# Side-chain swaps in a minibinder against an FCD domain-containing protein

The target is an FCD domain-containing protein from Actinomycetes.

Target sequence: MVGGASLVEAEHIAVELAGLIQAVDRYRQMYRGTGRHDDFSLRSDLLLRSGAGSSLRHRMSECQHSDMTTLPKVPRRGLAHEAADLIRQAIFSGDFPPGAPLREVQLAAALGISRGSVREGLALLEREGLIRGGWHRGTSVIEITARDVEEVYTLRSALDRLAAVTAQAKAGPAQWAELDALVEAMTAELGDAASAPRLLALDIAFHDRIYEAADNDRLNRAWQAVRSQVYLFQTRRVAFGYEHYRERVVDEHRELVALLRGGDREALAHCAEEHVHTARRSLLAHLPPDSSGQKSSTT

Starting binder sequence: GDEEENEEANEKAKKQAEKDKKLIISLISAGEFDKARRELFFLYVKMENSTEEQKEFYMKALDEIGEFLEEQLAKL

Predicted complex (target, then binder):
Amino acid sequence: MVGGASLVEAEHIAVELAGLIQAVDRYRQMYRGTGRHDDFSLRSDLLLRSGAGSSLRHRMSECQHSDMTTLPKVPRRGLAHEAADLIRQAIFSGDFPPGAPLREVQLAAALGISRGSVREGLALLEREGLIRGGWHRGTSVIEITARDVEEVYTLRSALDRLAAVTAQAKAGPAQWAELDALVEAMTAELGDAASAPRLLALDIAFHDRIYEAADNDRLNRAWQAVRSQVYLFQTRRVAFGYEHYRERVVDEHRELVALLRGGDREALAHCAEEHVHTARRSLLAHLPPDSSGQKSSTT
Amino acid sequence: GDEEENEEANEKAKKQAEKDKKLIISLISAGEFDKARRELFFLYVKMENSTEEQKEFYMKALDEIGEFLEEQLAKL
Repeated sequence: MVGGASLVEAEHIAVELAGLIQAVDRYRQMYRGTGRHDDFSLRSDLLLRSGAGSSLRHRMSECQHSDMTTLPKVPRRGLAHEAADLIRQAIFSGDFPPGAPLREVQLAAALGISRGSVREGLALLEREGLIRGGWHRGTSVIEITARDVEEVYTLRSALDRLAAVTAQAKAGPAQWAELDALVEAMTAELGDAASAPRLLALDIAFHDRIYEAADNDRLNRAWQAVRSQVYLFQTRRVAFGYEHYRERVVDEHRELVALLRGGDREALAHCAEEHVHTARRSLLAHLPPDSSGQKSSTT
Repeated sequence: GDEEENEEANEKAKKQAEKDKKLIISLISAGEFDKARRELFFLYVKMENSTEEQKEFYMKALDEIGEFLEEQLAKL
């Protein structure tokens, strides 16, 4: 069992390691050292992002002969979404803090992709409400205000109520088993504050499944329009009081599944709204009232 | 005042860089290459948003990760 499978596995691992080495070297070079302004790693990173070890070796041979097939295995729209995903995660973790500038050229170099792909990724994040752009201010991570939280969560409350009731009417045991599995995954992830990102990912995934089970395209589009802001606000909520969150997250979601599976429709609707309202109150309790506009709120 | 705050922030960044390095190395060792690439990008983001002094801690972490990667590649 070691022969051919071992050789293919070793080749794949070598491609992955080489890609990581190139990323390390790129980051080191970006911060002085040589004074070289040569952004030479972009093509190599595109070749390595697909994880196609044998294809990579073939392309490297073609590069050596100056006859390159340069088309990436992943479409340009795929690279823009991958860039958006990475930047989004950095925003959620706080590695890009509120107000942080997001510079297209610098991000392209860091991610090893074209400026066009980064620009498209930033446009996705702007539509999600995580960043703001503008000719006069440049692109930056948003600030979170109490007004934003109030507006997004009151809308989410109505959407979640409708999604839960619709899902109850349309879905069945297979969907409830998926939700149970997510709650069990939350239980398994309980721990100290280092568990928070994984717990939040499971929390949002749980709600995604309810919206999927509701099977209403307009409702799903409305959820997607606020989903990233909801996730960002939840990261701040948890940062303010992780122990409060971890003590309740499993039981709150278990109650929703129980009501979805066989609960009274009105009780489900109320529970879904109150679930959101509880999160809203928790977050608002930690935001100063005057944070809704750092310079003299109009209200 | 300011020197104490700078020393505290520098020590925090030094600990974070060491933590990031250990995580990335453990992911590489476990064959979690996509996760390692993601954590490496996040290390870069932290470095970019650091003072010049703090950047040196992240640069050292990058050097050590690079050495580890080359050692792993050489074993193949």

None of these binders has been made or assayed, and all structures and effects on binding are computed predictions.

## K46R

The K46R swap, in helix 2 of the binder, is computed to be favorable. Lys46 rests against the target's loop residue Asp95 and forms a salt bridge with it, and Arg46 does the same. The contacts alone do not explain the gain, although the broad guanidinium group may pair more effectively with the carboxylate. This mutant becomes the best design so far.

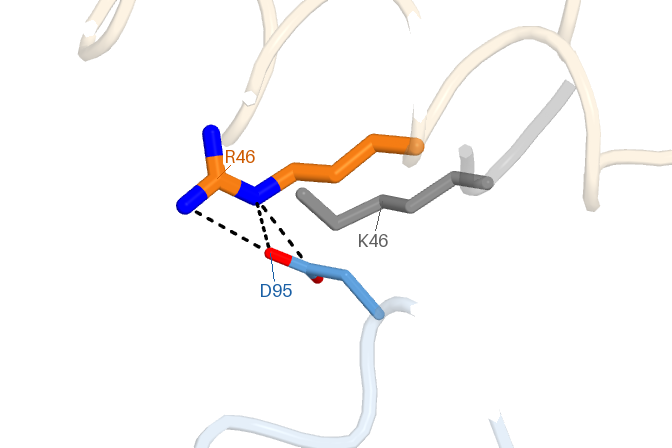
K46R beside target Asp95, with the old side chain in gray, the new one in orange and the target in blue. Dashes in these pictures mark polar contacts in a single prediction; the text goes by what most predictions agree on, which may be fewer bonds.

## G66A

With G66A in helix 3, predicted binding is essentially unchanged. Gly66 only grazes target Val24, and the added methyl group makes similarly faint contact with Val24 and Arg28. Elsewhere, binder Met47 loses contact with target Tyr31. There appears to be room for alanine but little for it to grip, and glycine stays.

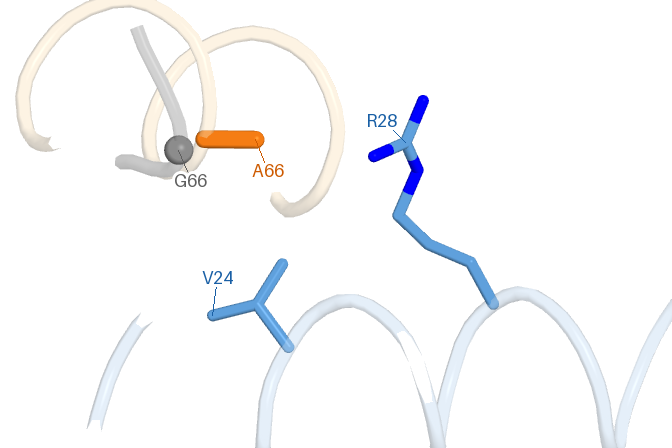
G66A with target Val24 and Arg28.

## L40W

The L40W mutant is predicted to bind much worse than the best design so far. In helix 2, Leu40 lies against target Ala23, Val24 and Tyr27, whereas Trp40 misses Tyr27. Binder Arg37 also loses target Leu20, Phe42 loses Leu86, and Glu56 loses its hydrogen bond to Tyr31. New contacts from binder Tyr44 to target Gln106 and from Asp63 to Arg32 do not compensate. The indole is probably too bulky for this site and disturbs its neighbors, so leucine is retained.

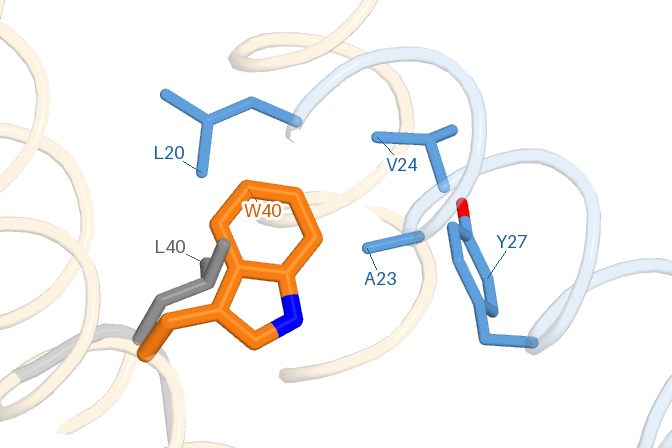
L40W with target Leu20, Ala23, Val24 and Tyr27.

## D34S

The modelled interface improves with D34S in helix 2. Asp34 places a negative charge near target Glu16, while Ser34 has no persistent contact with the target. Relief of that repulsion is the likely benefit. The gain comes even though binder Arg37 gives up its salt bridge to Glu16 and now lies near the positively charged target Arg26. D34S joins K46R in the best design so far.

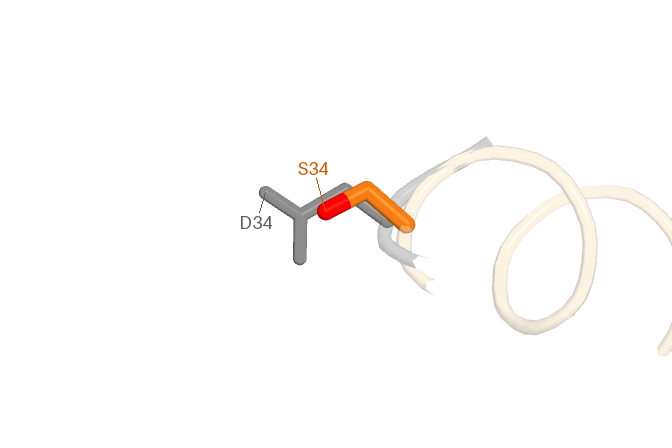
D34S, with no target residue close enough to be drawn.

## E70D

Shortening the helix 3 side chain through E70D is predicted to be tolerated, with no clear gain. Glu70 brushes target Ile21 and Leu47, whereas Asp70 forms a salt bridge with target Arg43. Binder Arg37 also no longer sits close to target Arg26. Both changes look electrostatically helpful, yet they bring no net advantage, and the swap is not kept.

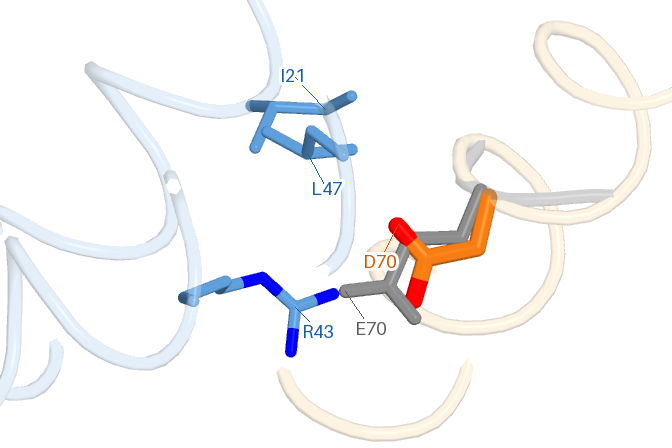
E70D with target Ile21, Arg43 and Leu47, the old binder overlaid on the new pose.

## E56D

E56D, also in helix 3, is computed to be neutral. Glu56 hydrogen-bonds to target Tyr31, and the shorter aspartate preserves that bond. Either carboxylate evidently reaches the tyrosine, and the design keeps Glu56.

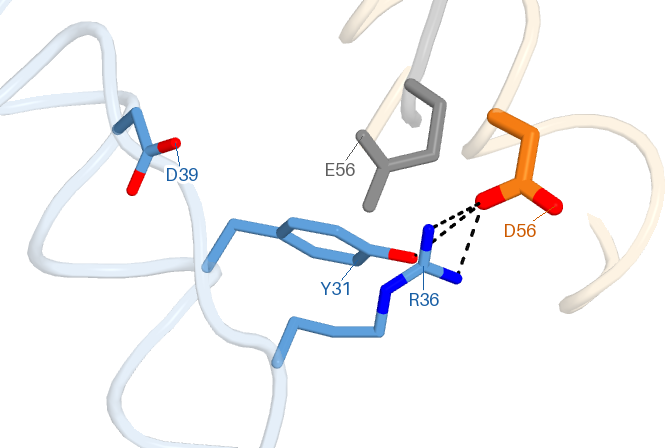
E56D with target Tyr31, Arg36 and Asp39.

## V45F

The modelled interface deteriorates sharply with V45F in helix 2. Val45 fits against Asp95 and Phe96 in the target loop. Phe45 keeps Phe96 but leaves Asp95 and reaches Gln106 and Leu107 instead. Nearby, binder Asn49 loses both its hydrogen bond to the Asp95 backbone and its contact with Pro97. The ring seems to spoil the close fit to the loop, and valine remains.

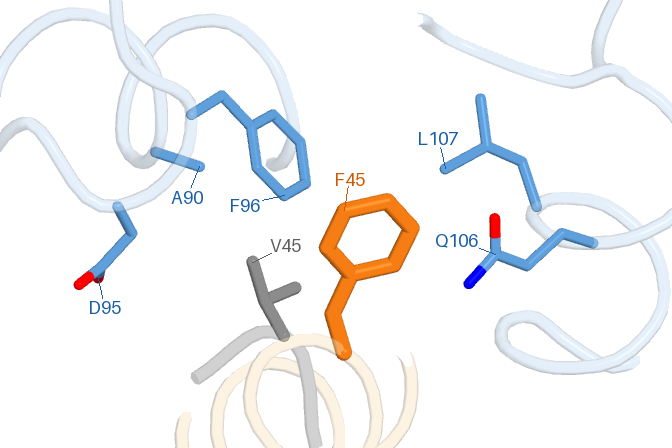
V45F with target Ala90, Asp95, Phe96, Gln106 and Leu107.

## L76I

At the binder's C-terminus, L76I leaves predicted binding about the same. Leu76 covers target Ile13 and Ala14, and Ile76 extends this to Ala10. Either aliphatic side chain appears to suit the patch, and the swap is not carried forward.

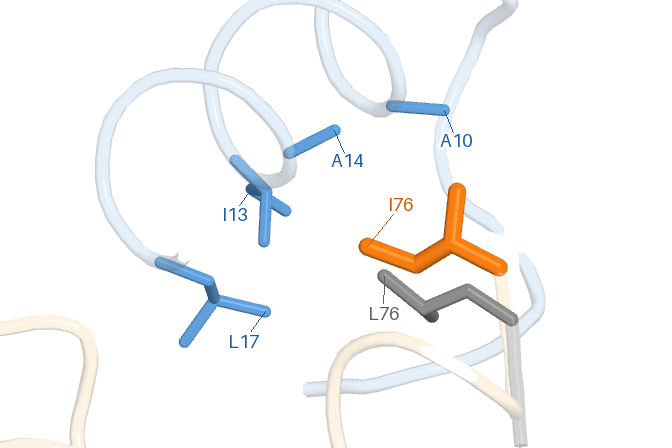
L76I with target Ala10, Ile13, Ala14 and Leu17.

## R37S

The R37S swap in helix 2 is computed to be unfavorable. Arg37 lies across target Leu20 and Ala23, although its charge is near target Arg26. Serine removes that repulsion but scarcely reaches Leu20. Binder Asn49 also loses target Pro97, and binder Leu73 loses target Leu56. The packing supplied by the long arginine side chain probably outweighs its awkward charge, so Arg37 stays.

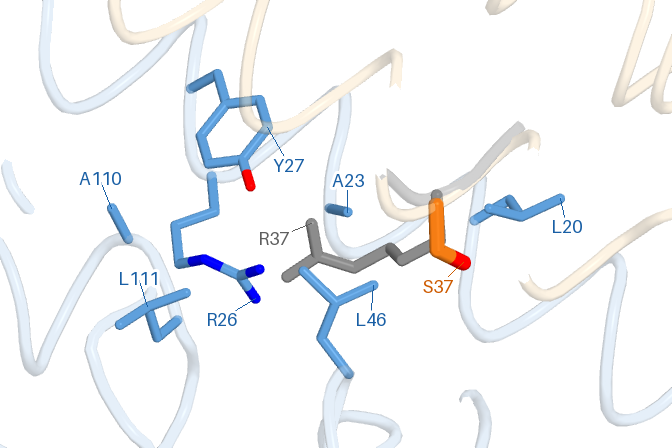
R37S with target residues including Leu20, Ala23, Arg26 and Tyr27.

## R46E

Reversing the charge in helix 2 with R46E is predicted to be highly damaging. Arg46 forms a salt bridge with target Asp95, whereas Glu46 sets one carboxylate beside another. Contacts from binder Phe42, Asn49 and Leu73 to target Leu86, Pro97 and Leu56, respectively, also disappear. Replacing attraction with repulsion plausibly accounts for part of the loss, and the mutant is dropped.

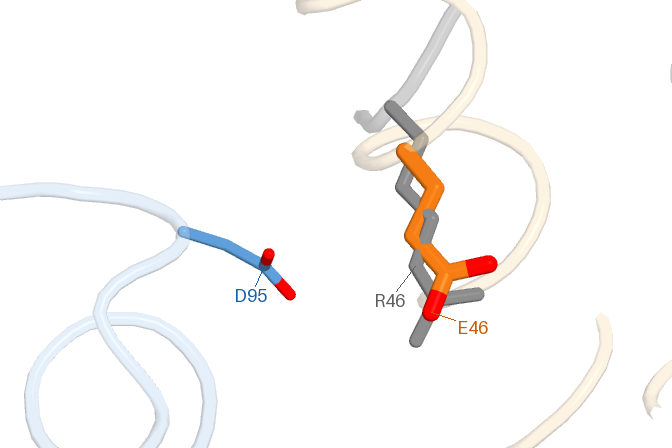
R46E with target Asp95.

## R46K

R46K restores the original lysine, now alongside Ser34, and is predicted to bind much worse than the best design so far. Lys46 keeps both the packing and the salt bridge with target Asp95, and only the contact between binder Leu73 and target Leu56 is lost. These contacts do not account for so large a drop. The direction agrees with K46R, however, suggesting that this site prefers arginine specifically and that positive charge alone is not enough. Arg46 is retained.

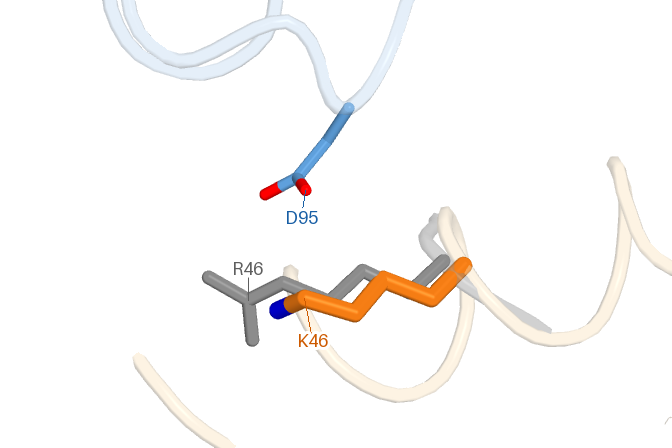
R46K with target Asp95.

## E56M

The E56M swap in helix 3 makes little difference to predicted binding. Methionine gives up the hydrogen bond from Glu56 to target Tyr31 and only skims that residue. Taken with E56D, this suggests that the bond contributes little. The best design so far is unchanged.

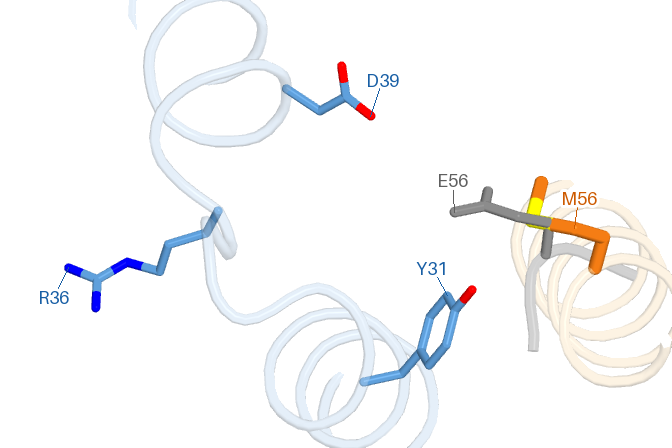
E56M with target Tyr31, Arg36 and Asp39.

## L69I

L69I in helix 3 is predicted to be tolerated but offers no advantage. Leu69 contacts target Leu20 and Ile21, and Ile69 adds Leu17. Binder Leu76 gains target Ala10, while Gln72 loses Leu17 and Leu73 loses Leu56. The swap appears to redistribute packing along this hydrophobic strip without improving it, and leucine is kept.

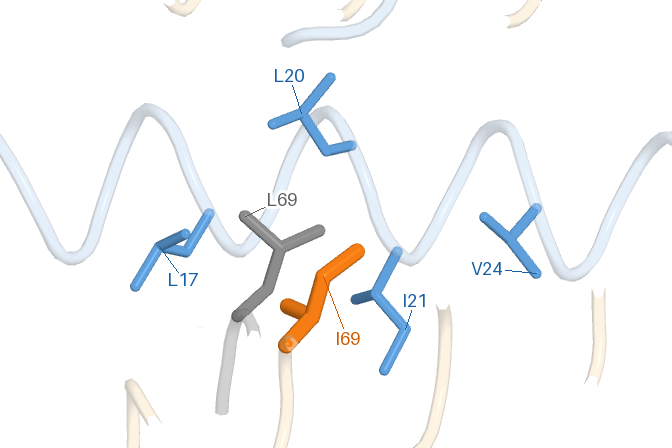
L69I with target Leu17, Leu20, Ile21 and Val24.

## V45I

Although it adds just one carbon in helix 2, V45I is computed to be strongly unfavorable. Ile45 touches target Asp95 and Phe96 as valine does, but binder Asn49 loses target Pro97 and binder Leu73 loses target Leu56. The residue's own contacts do not explain the drop. Since phenylalanine also separates Asn49 from Pro97, a tight size limit against the loop is a reasonable inference. Val45 stays.

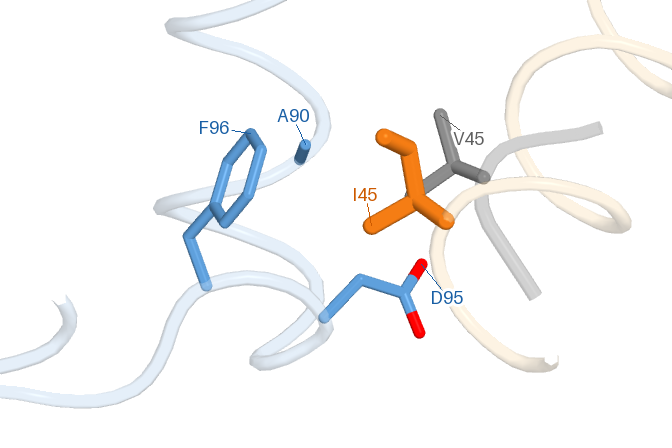
V45I with target Ala90, Asp95 and Phe96.

## E70N

Removing a charge from helix 3 with E70N is computed to be neutral. Glu70 lightly touches target Ile21 and Leu47, and Asn70 retains only the faint contact with Ile21. Binder Arg37 is no longer near target Arg26, and binder Leu73 loses target Leu56. Glutamate, aspartate and asparagine perform alike here, so the charge seems dispensable. The swap is not adopted.

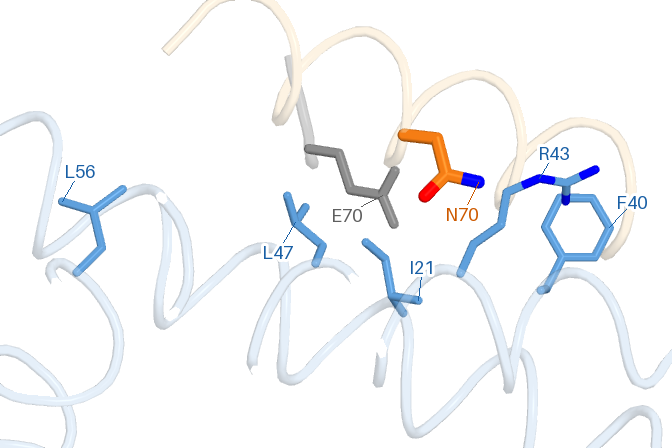
E70N with target residues including Ile21, Arg43 and Leu47.

## Y44W

The Y44W swap in helix 2 is predicted to be advantageous. Tyr44 sits against target Tyr27, Met30 and Ala110, and Trp44 keeps these contacts while reaching Gln106 and Leu107. The larger ring probably fills the space between these helical segments more completely. Binder Leu73 again loses target Leu56, which suggests that this contact matters little. Y44W joins K46R and D34S in the best design so far.

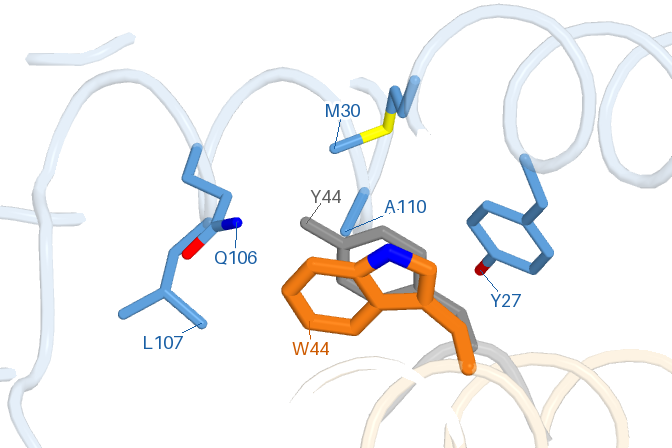
Y44W with target Tyr27, Met30, Gln106, Leu107 and Ala110.

## N49D

With N49D in helix 2, the modelled interface deteriorates severely. Asn49 rests on target Pro97, whereas Asp49 only grazes Gln106 and Ala109, and the binder shifts its pose. Binder Arg38 and Phe41 both lose target Leu86, with Arg38 now meeting Ala100. Binder Arg37 trades a hydrogen bond to the backbone of target Ala110 for one to the Gly94 backbone and a contact with Pro97. A negative charge may be poorly accommodated near the loop carrying Asp95, although the shift makes the cause hard to isolate. Asn49 is retained.

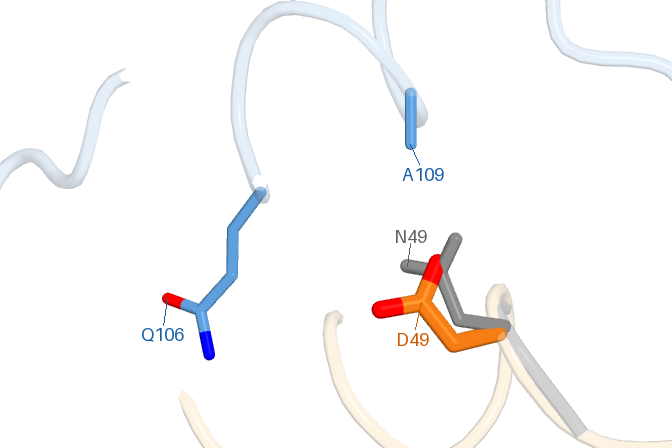
N49D with target Gln106 and Ala109, the old binder overlaid on the new pose.

## D34S/Y44W/K46R

The best design overall carries D34S/Y44W/K46R. It is predicted to bind much better than the starting binder, and its interface is modelled with confidence.

Final binder sequence: GDEEENEEANEKAKKQAEKDKKLIISLISAGEFSKARRELFFLWVRMENSTEEQKEFYMKALDEIGEFLEEQLAKL

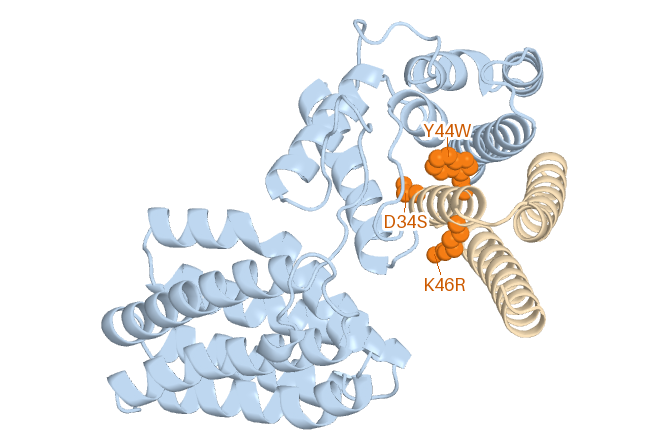
The final complex, with the target in pale blue, the binder in pale orange and the side chains that differ from the start as orange spheres.

## What the predictions favor for this target

The predictions favor a hydrophobic face on binder helix 2, with side-chain size matched to each site. Tryptophan suits position 44, where it spans target Tyr27, Met30, Gln106, Leu107 and Ala110. It should be avoided at position 40, where leucine fits against target Val24. The long Arg37 side chain is preferred to serine over target Leu20 and Ala23. Binder Phe41 and Phe42 cover the patch around target Leu86, although neither is varied here.

The target loop from Asp95 to Pro97 appears especially selective. It favors valine at binder position 45 over larger residues, arginine at 46 over lysine or glutamate, and asparagine at 49 over aspartate. Acidic side chains are best avoided at 46 and 49, and also at 34, where a neutral serine is preferred near target Glu16.

Helix 3 and the C-terminus are more permissive at the positions sampled. Leucine and isoleucine serve equally at 69 and 76, and the swaps at 56, 66 and 70 have little computed effect. Binder Met59, Leu62, Asp63 and Leu73 also line the interface, but their preferences are unexplored. Overall, the predictions favor filling available space and relieving repulsion while preserving the fit to the target loop, and an added contact does not by itself ensure a gain.